Changing a minibinder against a tetratricopeptide repeat protein

The target was a tetratricopeptide repeat protein from Streptomycetaceae.

Target sequence: MVGIQGVTWNERLHYASRLFKSQHFRAASRVFADLVAAEPRSLDLRMLLACSYYNAAQLTLAEAELRQVLHAAPGHASAHLALARVLERRHRWSESAPHMRIADSMTARDLLALRHPVDSPPRLAA

Starting binder sequence: MTIEEALDKILEKVPSKKWREKQKKKELEQFEGGDPELIIKELEETLADEEALESNIDFQYGGYIPITKERLKDLIEAMKEEVKKAKEKQ

The predicted pose of the binder on its target:
């Protein structure tokens, strides 16, 4: 339905946030993608988009967005943590480990409601 | 089958009973408290997304139990039946 495209920026942001909070991550990702296209330098929006992709299991898209964040801000603690989580879900454990170490050294917080590993069965060793 | 029965089949191979019951409760609460038609639509989109199915964690958070297309279809159909029943009582 095309009703969302005629609303203000603030209404679109609020709608995406409500979809995300309600765990409708594919729908949220579509709206956040439009917002990122309008504000391509906003790392905060790009992180929200990446988190929406991650939670929707669109992991190739999540990885791409997170690498763009790290290209622009190599010290972005939450992006390192999120990328480590993406790589874990893709079973790329050796590639995940350096990002997890960087995130740990920066005391990174899971601020974007990524699905938490404690709610998962134990990970297999690589 | 009921939503609960479909979830039980999806989760049957997970060894932790505590984890299974927690996950089942979470999914039922989200369906009952949320927008069930949007939930169904997003599950149908996941069914059509091979990367999401191959991740082993798109429904179950941890990737230990691959969700087969058969099990996901069963859940979607159970959810559609619950929506249909709710509309008929209106």
């Amino acid at each position: 339905m095309v009703g969302i495209q005629g609303v203000t920026w603030n209404e679109r942001l609020h709608y995406a946030s409500r979809l995300f909070k309600s765990q409708h991550f594919r729908a949220a990702s579509r709206v956040f993608a439009d917002l990122v296209a309008a504000e391509p330098r906003s790392l905060d929006l790009r992180m929200l988009l990446a988190c929406s992709y991650y939670n929707a299991a669109q992991l190739t898209l999540a990885e791409a967005e997170l690498r763009q964040v790290l290209h622009a801000a190599p010290g972005h603690a939450s992006a390192h943590l999120a990328l480590a989580r993406v790589l874990e879900r893709r079973h790329r454990w050796s590639e995940s480990a350096p990002h997890m170490r960087i995130a740990d050294s920066m005391t990174a917080r899971d601020l974007l409601a990524l699905r938490h590993p404690v709610d998962s069965p134990p990970r297999l060793a690589a | 089958m009921t939503i609960e029965e479909a979830l039980d089949k999806i989760l049957e191979k997970v060894p932790s009973k505590k984890w299974r019951e927690k996950q089942k409760k979470k999914e039922l609460e989200q369906f009952e408290g949320g927008d069930p038609e949007l939930i169904i639509k997003e599950l149908e989109e996941t069914l059509a997304d091979e990367e999401a199915l191959e991740s082993n964690i798109d429904f179950q958070y941890g990737g230990y139990i691959p969700i087969t297309k058969e099990r996901l279809k069963d859940l979607i159909e159970a959810m559609k039946e619950e929506v249909k029943k709710a509309k008929e009582k209106q």

All structures and binding effects described here came from prediction, and none was measured.

The first candidate changed E to S at position 45, in the binder's third helix. The starting design could not be placed reliably on the target, so E45 had no known partners. The change was predicted to weaken binding and was dropped. The candidate's placement was also uncertain, leaving no contacts to explain the result.

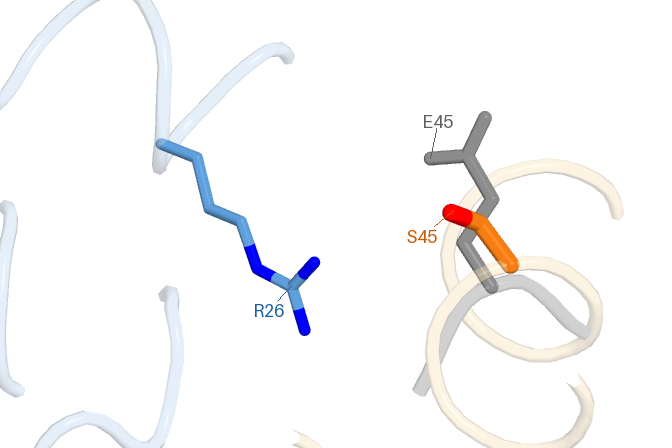
E to S at position 45 near target R26, with the old binder overlaid on the new pose, the old side chain gray, the new one orange and target residues blue. Dashes in these pictures mark polar contacts in a single prediction; the text follows the consensus of the predictions, so the two can differ.

Next came E to S at position 42 in the third helix, A to N at position 52 in the fourth, and Y to F at loop position 61, none with established contacts. Together they were predicted to weaken binding. The binder still had no dependable placement, so the cause was unclear, and the starting design was retained.

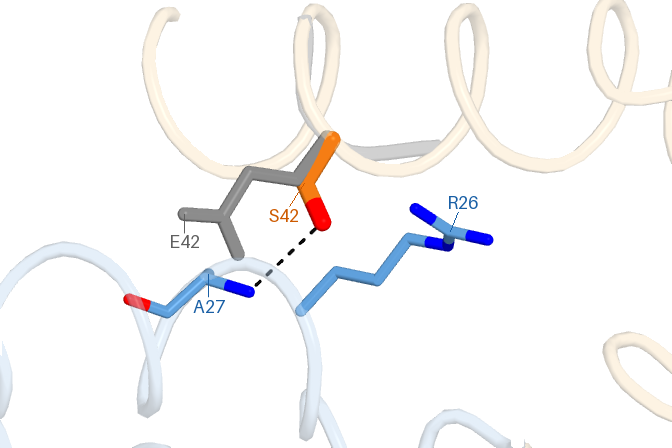
E to S at position 42 near target R26 and A27, with the old binder overlaid on the new pose.

Another candidate paired E to Y at position 42 with E to D at position 51, in the fourth helix. Neither glutamate had a known partner. Predicted binding weakened, and the pair was discarded. One change removed a charge and the other shortened a side chain, but no trustworthy structure showed which mattered.

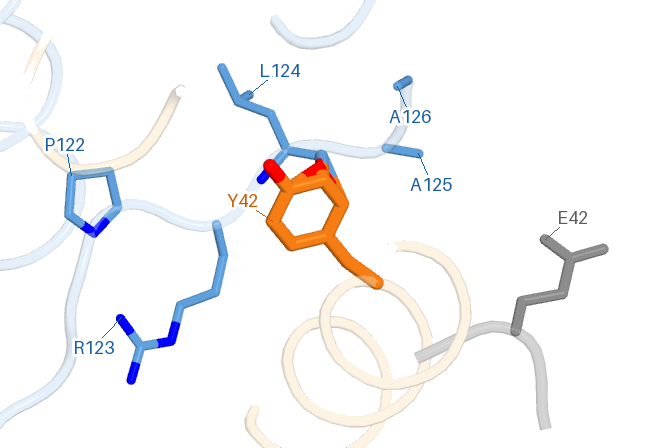
E to Y at position 42 near target residues P122 to A126, with the old binder overlaid on the new pose.

In the second helix, Q to V at position 23 came with Q to K at position 30, again replacing residues whose contacts were unknown. This candidate was predicted to strengthen binding and became the working design. The binder now took a definite position, with its K30 resting against target Q23 and its V23 making no consistent contact. Lysine's long side chain may have supplied useful packing, although valine could have helped indirectly.

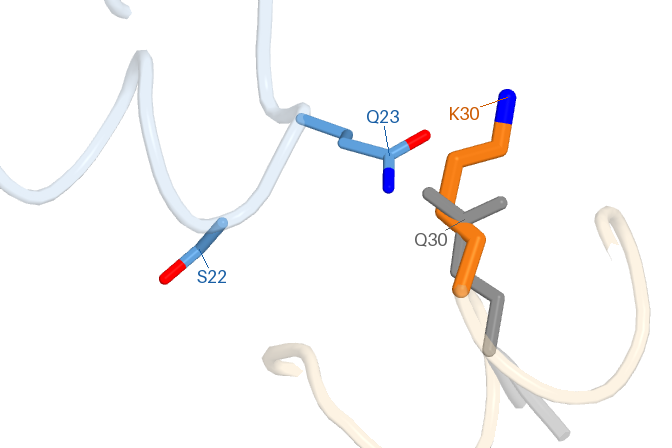
Q to K at position 30, beside target S22 and Q23.

T to S at position 46 was then combined with S to M at loop position 55. Binder T46 had hydrogen-bonded to target R26, while S55 had grazed target A57, L59 and R89. The prediction was weaker binding, so neither was kept. The placement became uncertain again. Serine retains a hydroxyl but may have held it less firmly than threonine, or methionine may have crowded the loop.

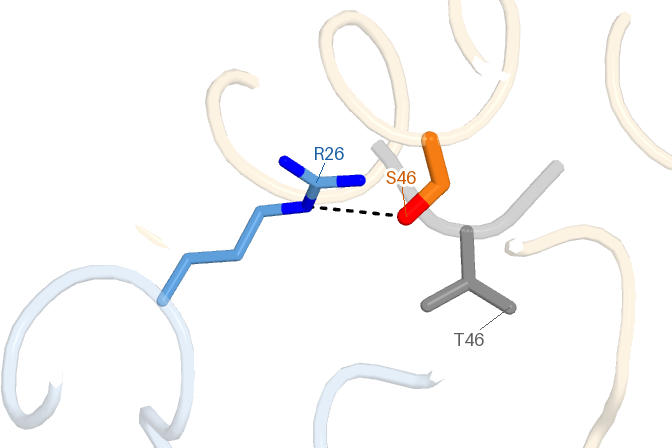
T to S at position 46, beside target R26.

The following candidate made L to W at position 38 and E to D at position 42. Binder L38 had lain against target H24 and A27. E42 had packed against target H24 and R26 and hydrogen-bonded to the backbone of R26 and A27. The pair was predicted to weaken binding greatly and was rejected. No reliable arrangement remained. Tryptophan may have been too bulky, or aspartate, one carbon shorter than glutamate, unable to reach the backbone.

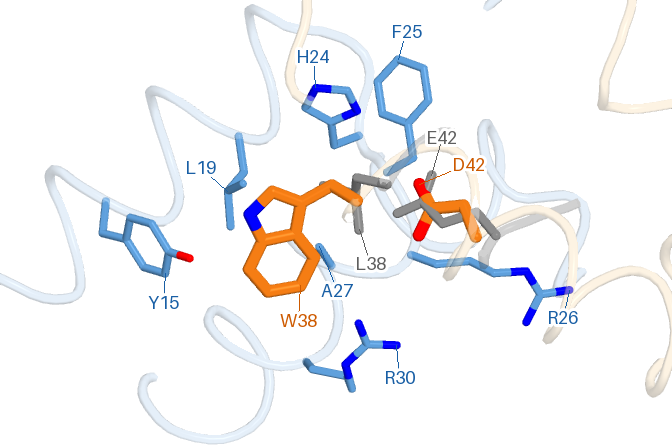
L to W at position 38 and E to D at position 42, near target H24, F25, R26 and A27.

E to L at position 51 accompanied Q to S at loop position 60. Binder E51 had hydrogen-bonded to the backbone of target L59 and T60 and to the T60 side chain, while packing against L59. Binder Q60 had lacked a regular partner. Predicted binding fell sharply, and the working design stood. The candidate could not be positioned reliably, probably because leucine's side chain cannot form glutamate's hydrogen bonds, though that change was not tested alone.

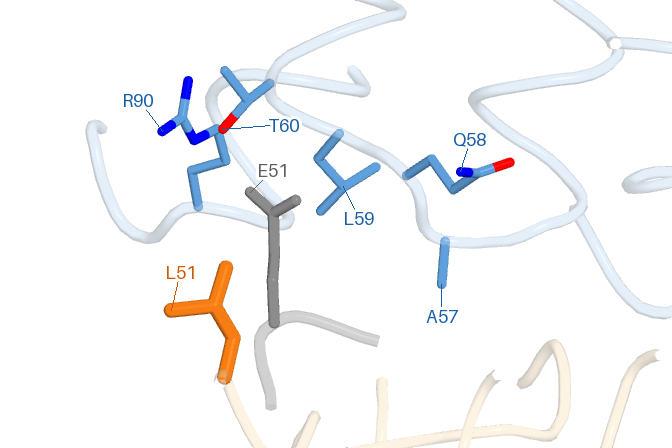
E to L at position 51 near target L59, T60 and R90, with the candidate overlaid on the earlier pose.

Next were E to Y at position 45 and A to M at position 52. Binder E45 had leaned on target R26 and formed a salt bridge, a pairing of opposite charges, with target R30. A52 had just brushed target R26, A56 and A57. These changes were predicted to weaken binding substantially and were dropped. With the placement unresolved, both a lost salt bridge and crowding by methionine were plausible causes.

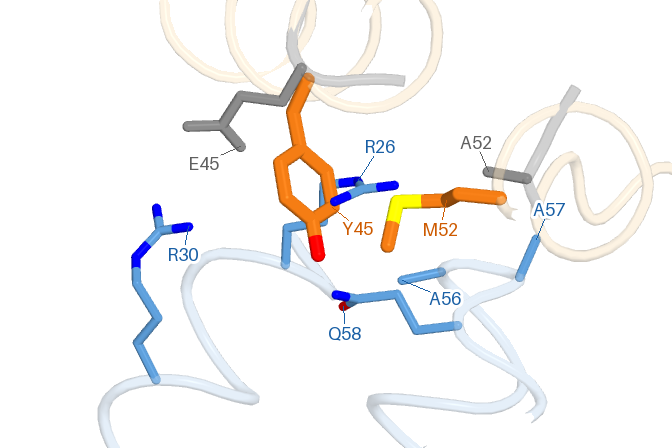
E to Y at position 45 and A to M at position 52 near target R26, R30, A56 and A57, overlaid on the earlier pose.

Two loop changes followed, D to E at position 35 and D to T at position 58. Binder D35 had made glancing contact with target H24, and D58 with target V118. Predicted binding was essentially unchanged, and the working design stayed as it was. Neither new residue contacted the target consistently, suggesting that the old contacts had contributed little.

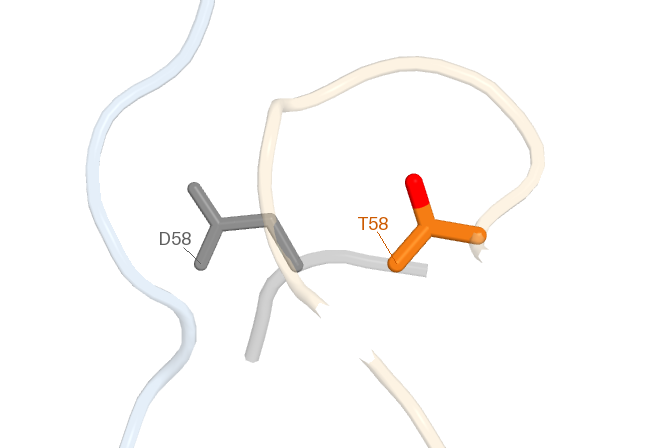
D to T at position 58, with the old binder overlaid on the new pose and no target residue close enough to draw.

K to Y at position 30 was tried with A to T at position 52. Binder K30 had rested on target Q23, and A52 had skimmed target R26, A56 and A57. A large weakening of binding was predicted, and both were discarded. The binder no longer had a clear position. A rigid ring may have substituted poorly for flexible lysine, or branched threonine may have needed more room than alanine.

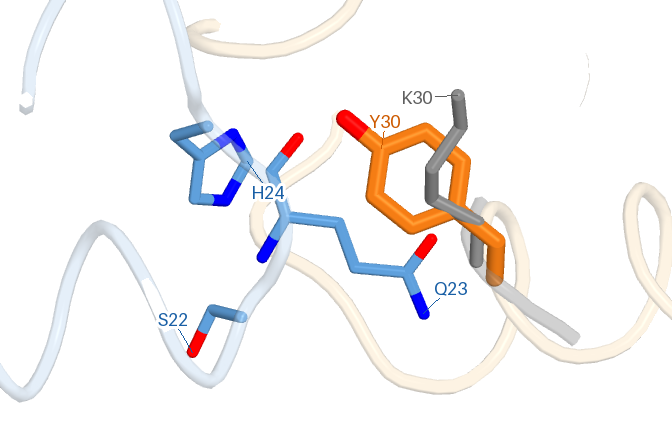
K to Y at position 30 near target S22, Q23 and H24, with the candidate overlaid on the earlier pose.

One candidate combined K to T at position 30, E to Q at position 42 and E to M at position 51. The old residues had engaged the target at Q23, around R26, and at L59 and T60, respectively. The combination was predicted to weaken binding severely and was not kept. It yielded no dependable complex. Removing both negative charges probably undermined the backbone hydrogen bonds, but the changes could not be separated.

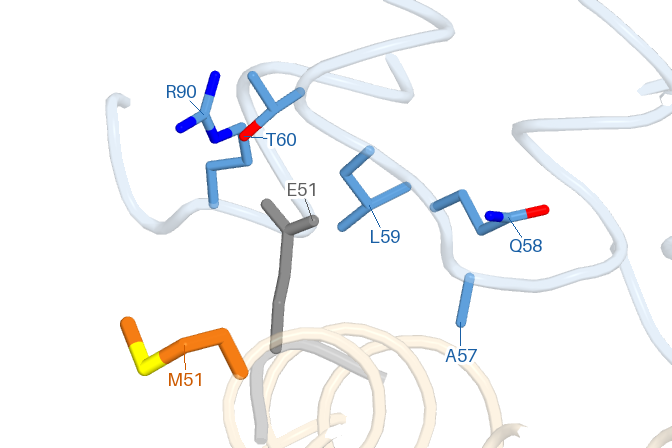
E to M at position 51 near target L59, T60 and R90, with the candidate overlaid on the earlier pose.

L to S at position 38 was tested alone, replacing the leucine that lay against target H24 and A27. It was predicted to weaken binding greatly, so leucine stayed. The binder's placement became unreliable. Small, polar serine presumably could not cover the histidine ring and alanine methyl group as leucine had. Together with the earlier tryptophan candidate, this suggested a need for a medium-sized hydrophobic side chain.

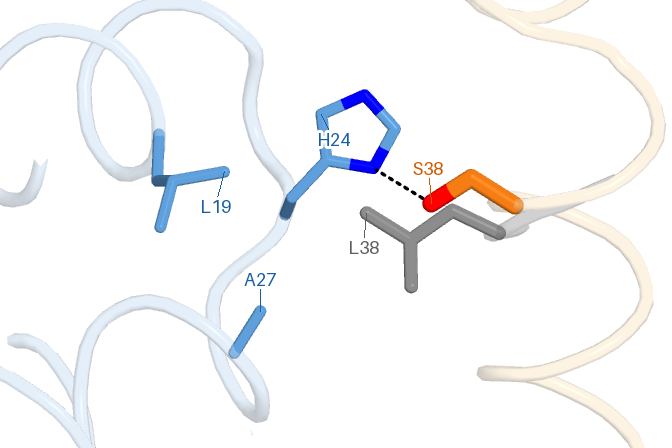
L to S at position 38, beside target L19, H24 and A27.

The neighboring change was I to D at position 39, where the binder's isoleucine had packed against target H24. This was predicted to strengthen binding and entered the working design. D39 hydrogen-bonded to H24, and binder Q60 came to rest against target Q23. Histidine offers both a ring surface and polar nitrogens, so leucine at 38 and aspartate at 39 probably suited different parts of the same residue.

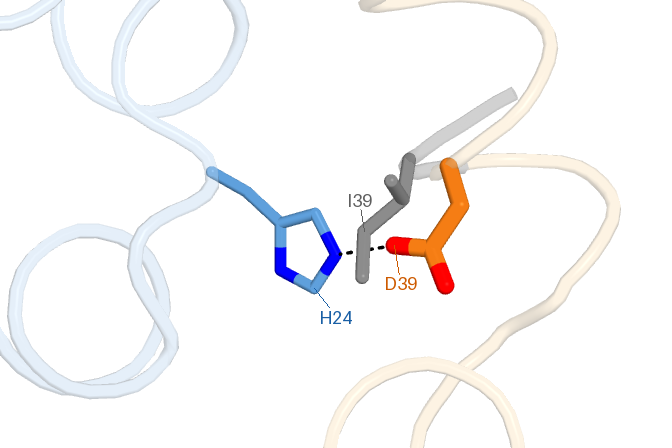
I to D at position 39, beside target H24.

E to Q at position 42 was then tried by itself. The glutamate had packed against target H24 and R26 and bonded to the backbone of R26 and A27. The prediction was much weaker binding, and E42 was retained. No trustworthy placement survived. Glutamine has almost the same shape, so charge was the likely difference. These target residues lie at the start of a helix, where exposed backbone NH groups favor a carboxylate. Needing both charge and reach would also fit the earlier serine, tyrosine and aspartate candidates.

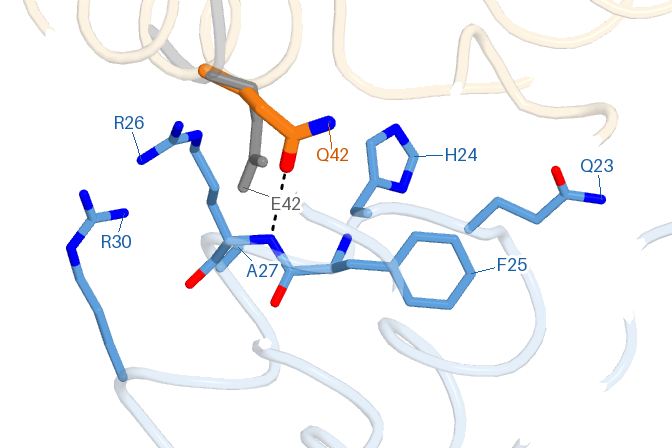
E to Q at position 42, near target H24, F25, R26 and A27.

S to A at position 55 came with F to L at loop position 59. Binder S55 had lightly contacted target A57, L59 and R89, and F59 had grazed target R115. The pair was predicted to strengthen binding, and both joined the working design. The binder shifted, with its A55 packing against target L59 and hydrogen-bonding through its backbone to target R89. Binder L59 had no persistent partner. Closer seating of the loop may have helped, and either change could have allowed it.

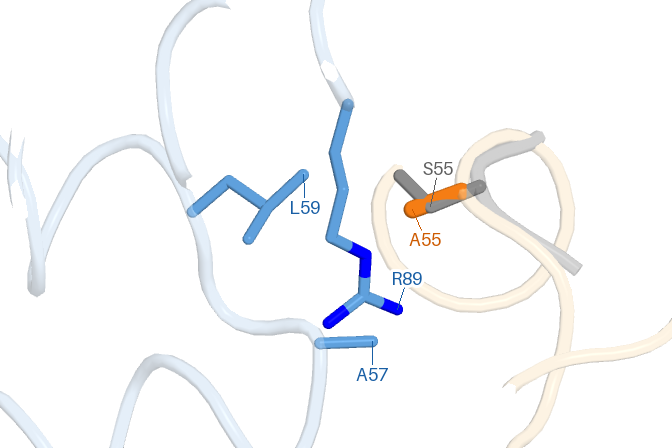
S to A at position 55, beside target A57, L59 and R89.

Another pair was E to R at position 45 and Y to N at position 61. Binder E45 had packed on target R26 and paired with R30, while Y61 had only brushed target Q23. They were predicted to weaken binding sharply and were rejected. The candidate had no settled position. Placing arginine beside two target arginines probably turned attraction into repulsion, and every replacement tried at 45 had removed its negative charge.

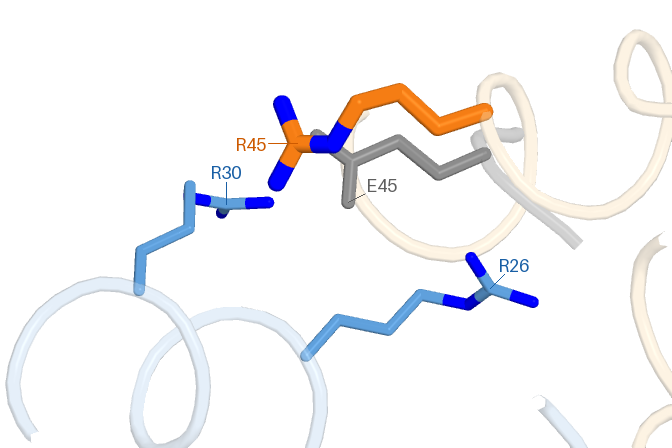
E to R at position 45 near target R26 and R30, with the candidate overlaid on the earlier pose.

A to E at position 48, in the third helix, was combined with L to F at position 59 and Y to G at loop position 64. Binder A48 and L59 had lacked regular contacts, whereas Y64 had packed against target R89 and P117. Predicted binding weakened, and the working design was kept. The binder moved, its F59 skimming target Y54, N55 and R89 while E48 and G64 made no lasting contact. Losing the tyrosine ring was a plausible cause, though undoing the earlier change at 59 may also have contributed.

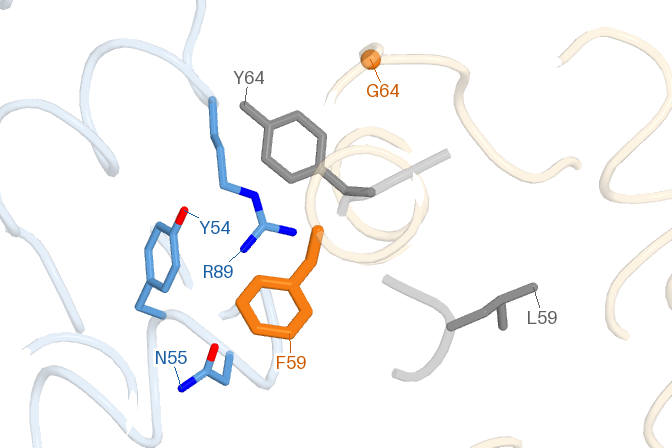
Y to G at position 64 and L to F at position 59 near target Y54, N55 and R89, with the old binder overlaid on the new pose.

A further candidate carried K to Q at position 41, A to S at position 55 and Y to D at position 61. Binder K41, in the third helix, had sat near the similarly positive target R30. A55 had packed on target L59 and bonded through its backbone to R89, and Y61 had grazed target Q23. The set was predicted to strengthen binding greatly and became the working design.

The binder shifted again. Its Q41 lightly contacted target R30, and S55 kept the backbone bond to target R89 while adding one from its hydroxyl. Binder D61 had no regular partner, and Y64 lost contact with target P117. Relief of charge repulsion and the added hydrogen bond were both plausible contributors, but neither was isolated.

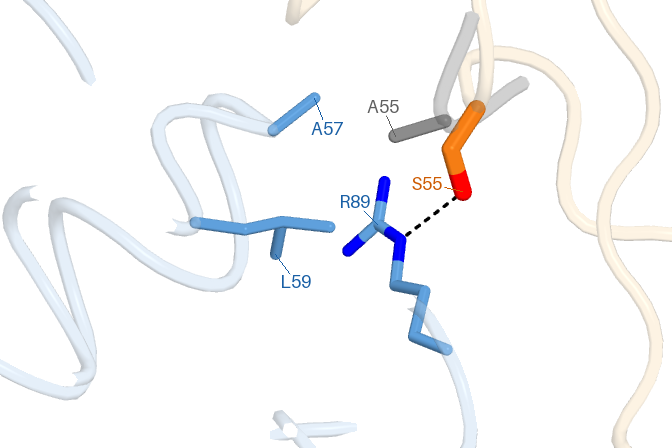
A to S at position 55, beside target A57, L59 and R89.

L to W at position 38, E to Y at position 42 and E to K at position 51 were tried together. Binder L38 had rested on target H24, and E42 had bonded to the backbone of target F25, R26 and A27. E51 had held target L59 and T60 and formed a salt bridge with R90. Predicted binding weakened drastically, and the changes were discarded. The placement was no longer reliable, plausibly because large rings crowded the region around target H24, the backbone bonds were lost and lysine repelled R90.

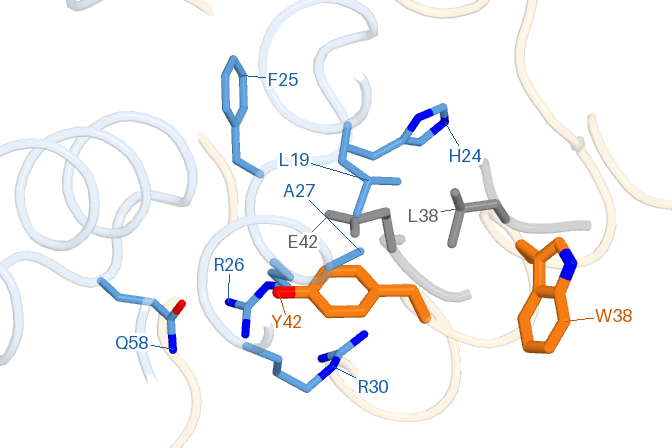
L to W at position 38 and E to Y at position 42 near target H24, F25, R26 and A27, overlaid on the earlier pose.

The best design overall was the working design carrying V23, K30, D39, Q41, L59 and D61, with position 55 back at its original serine. It had a confidently modelled interface and was predicted to bind far more strongly than the starting design.

Final binder sequence: MTIEEALDKILEKVPSKKWREKVKKKELEKFEGGDPELDIQELEETLADEEALESNIDLQDGGYIPITKERLKDLIEAMKEEVKKAKEKQ

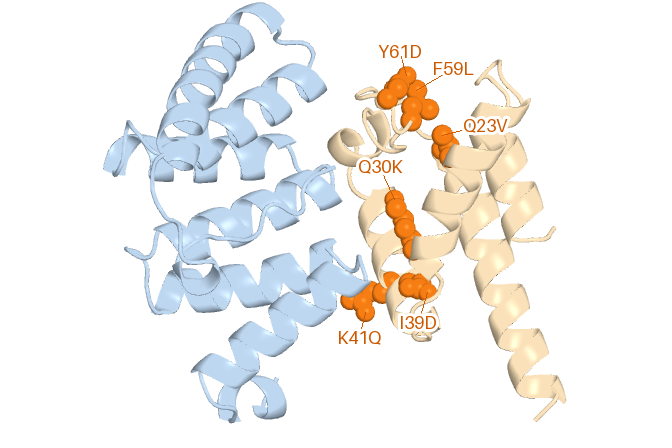
The final complex, with the target pale blue, the binder pale orange and side chains that differ from the start shown as orange spheres.

The predictions favored a binder that met this target's arginines and exposed backbone with acidic side chains. The clearest single-change evidence supported glutamate at binder position 42, against the backbone of target F25 to A27, and leucine at 38 with aspartate at 39, both against target H24. Binder E51 appeared to form a second anchor at target L59, T60 and R90, while E45 paired with target R30, although only E45 of these two was ever changed alone. Binder T46 hydrogen-bonded to target R26, and D49, which was never varied, formed a salt bridge with it.

Around that core, the predictions favored lysine at binder position 30 against target Q23, a small alanine at 52 against target A57, and serine at 55 bonding to target R89. They also favored tyrosine at 64, which packed on target R89 and hydrogen-bonded to target Y54, and a neutral residue at 41. These preferences were less certain because they came from combined changes. The things to avoid were neutralizing or shortening the anchoring glutamates, placing positive charge near target R30 or R90, shrinking the leucine at 38 and, more tentatively, adding bulk at 38, 52 or 55.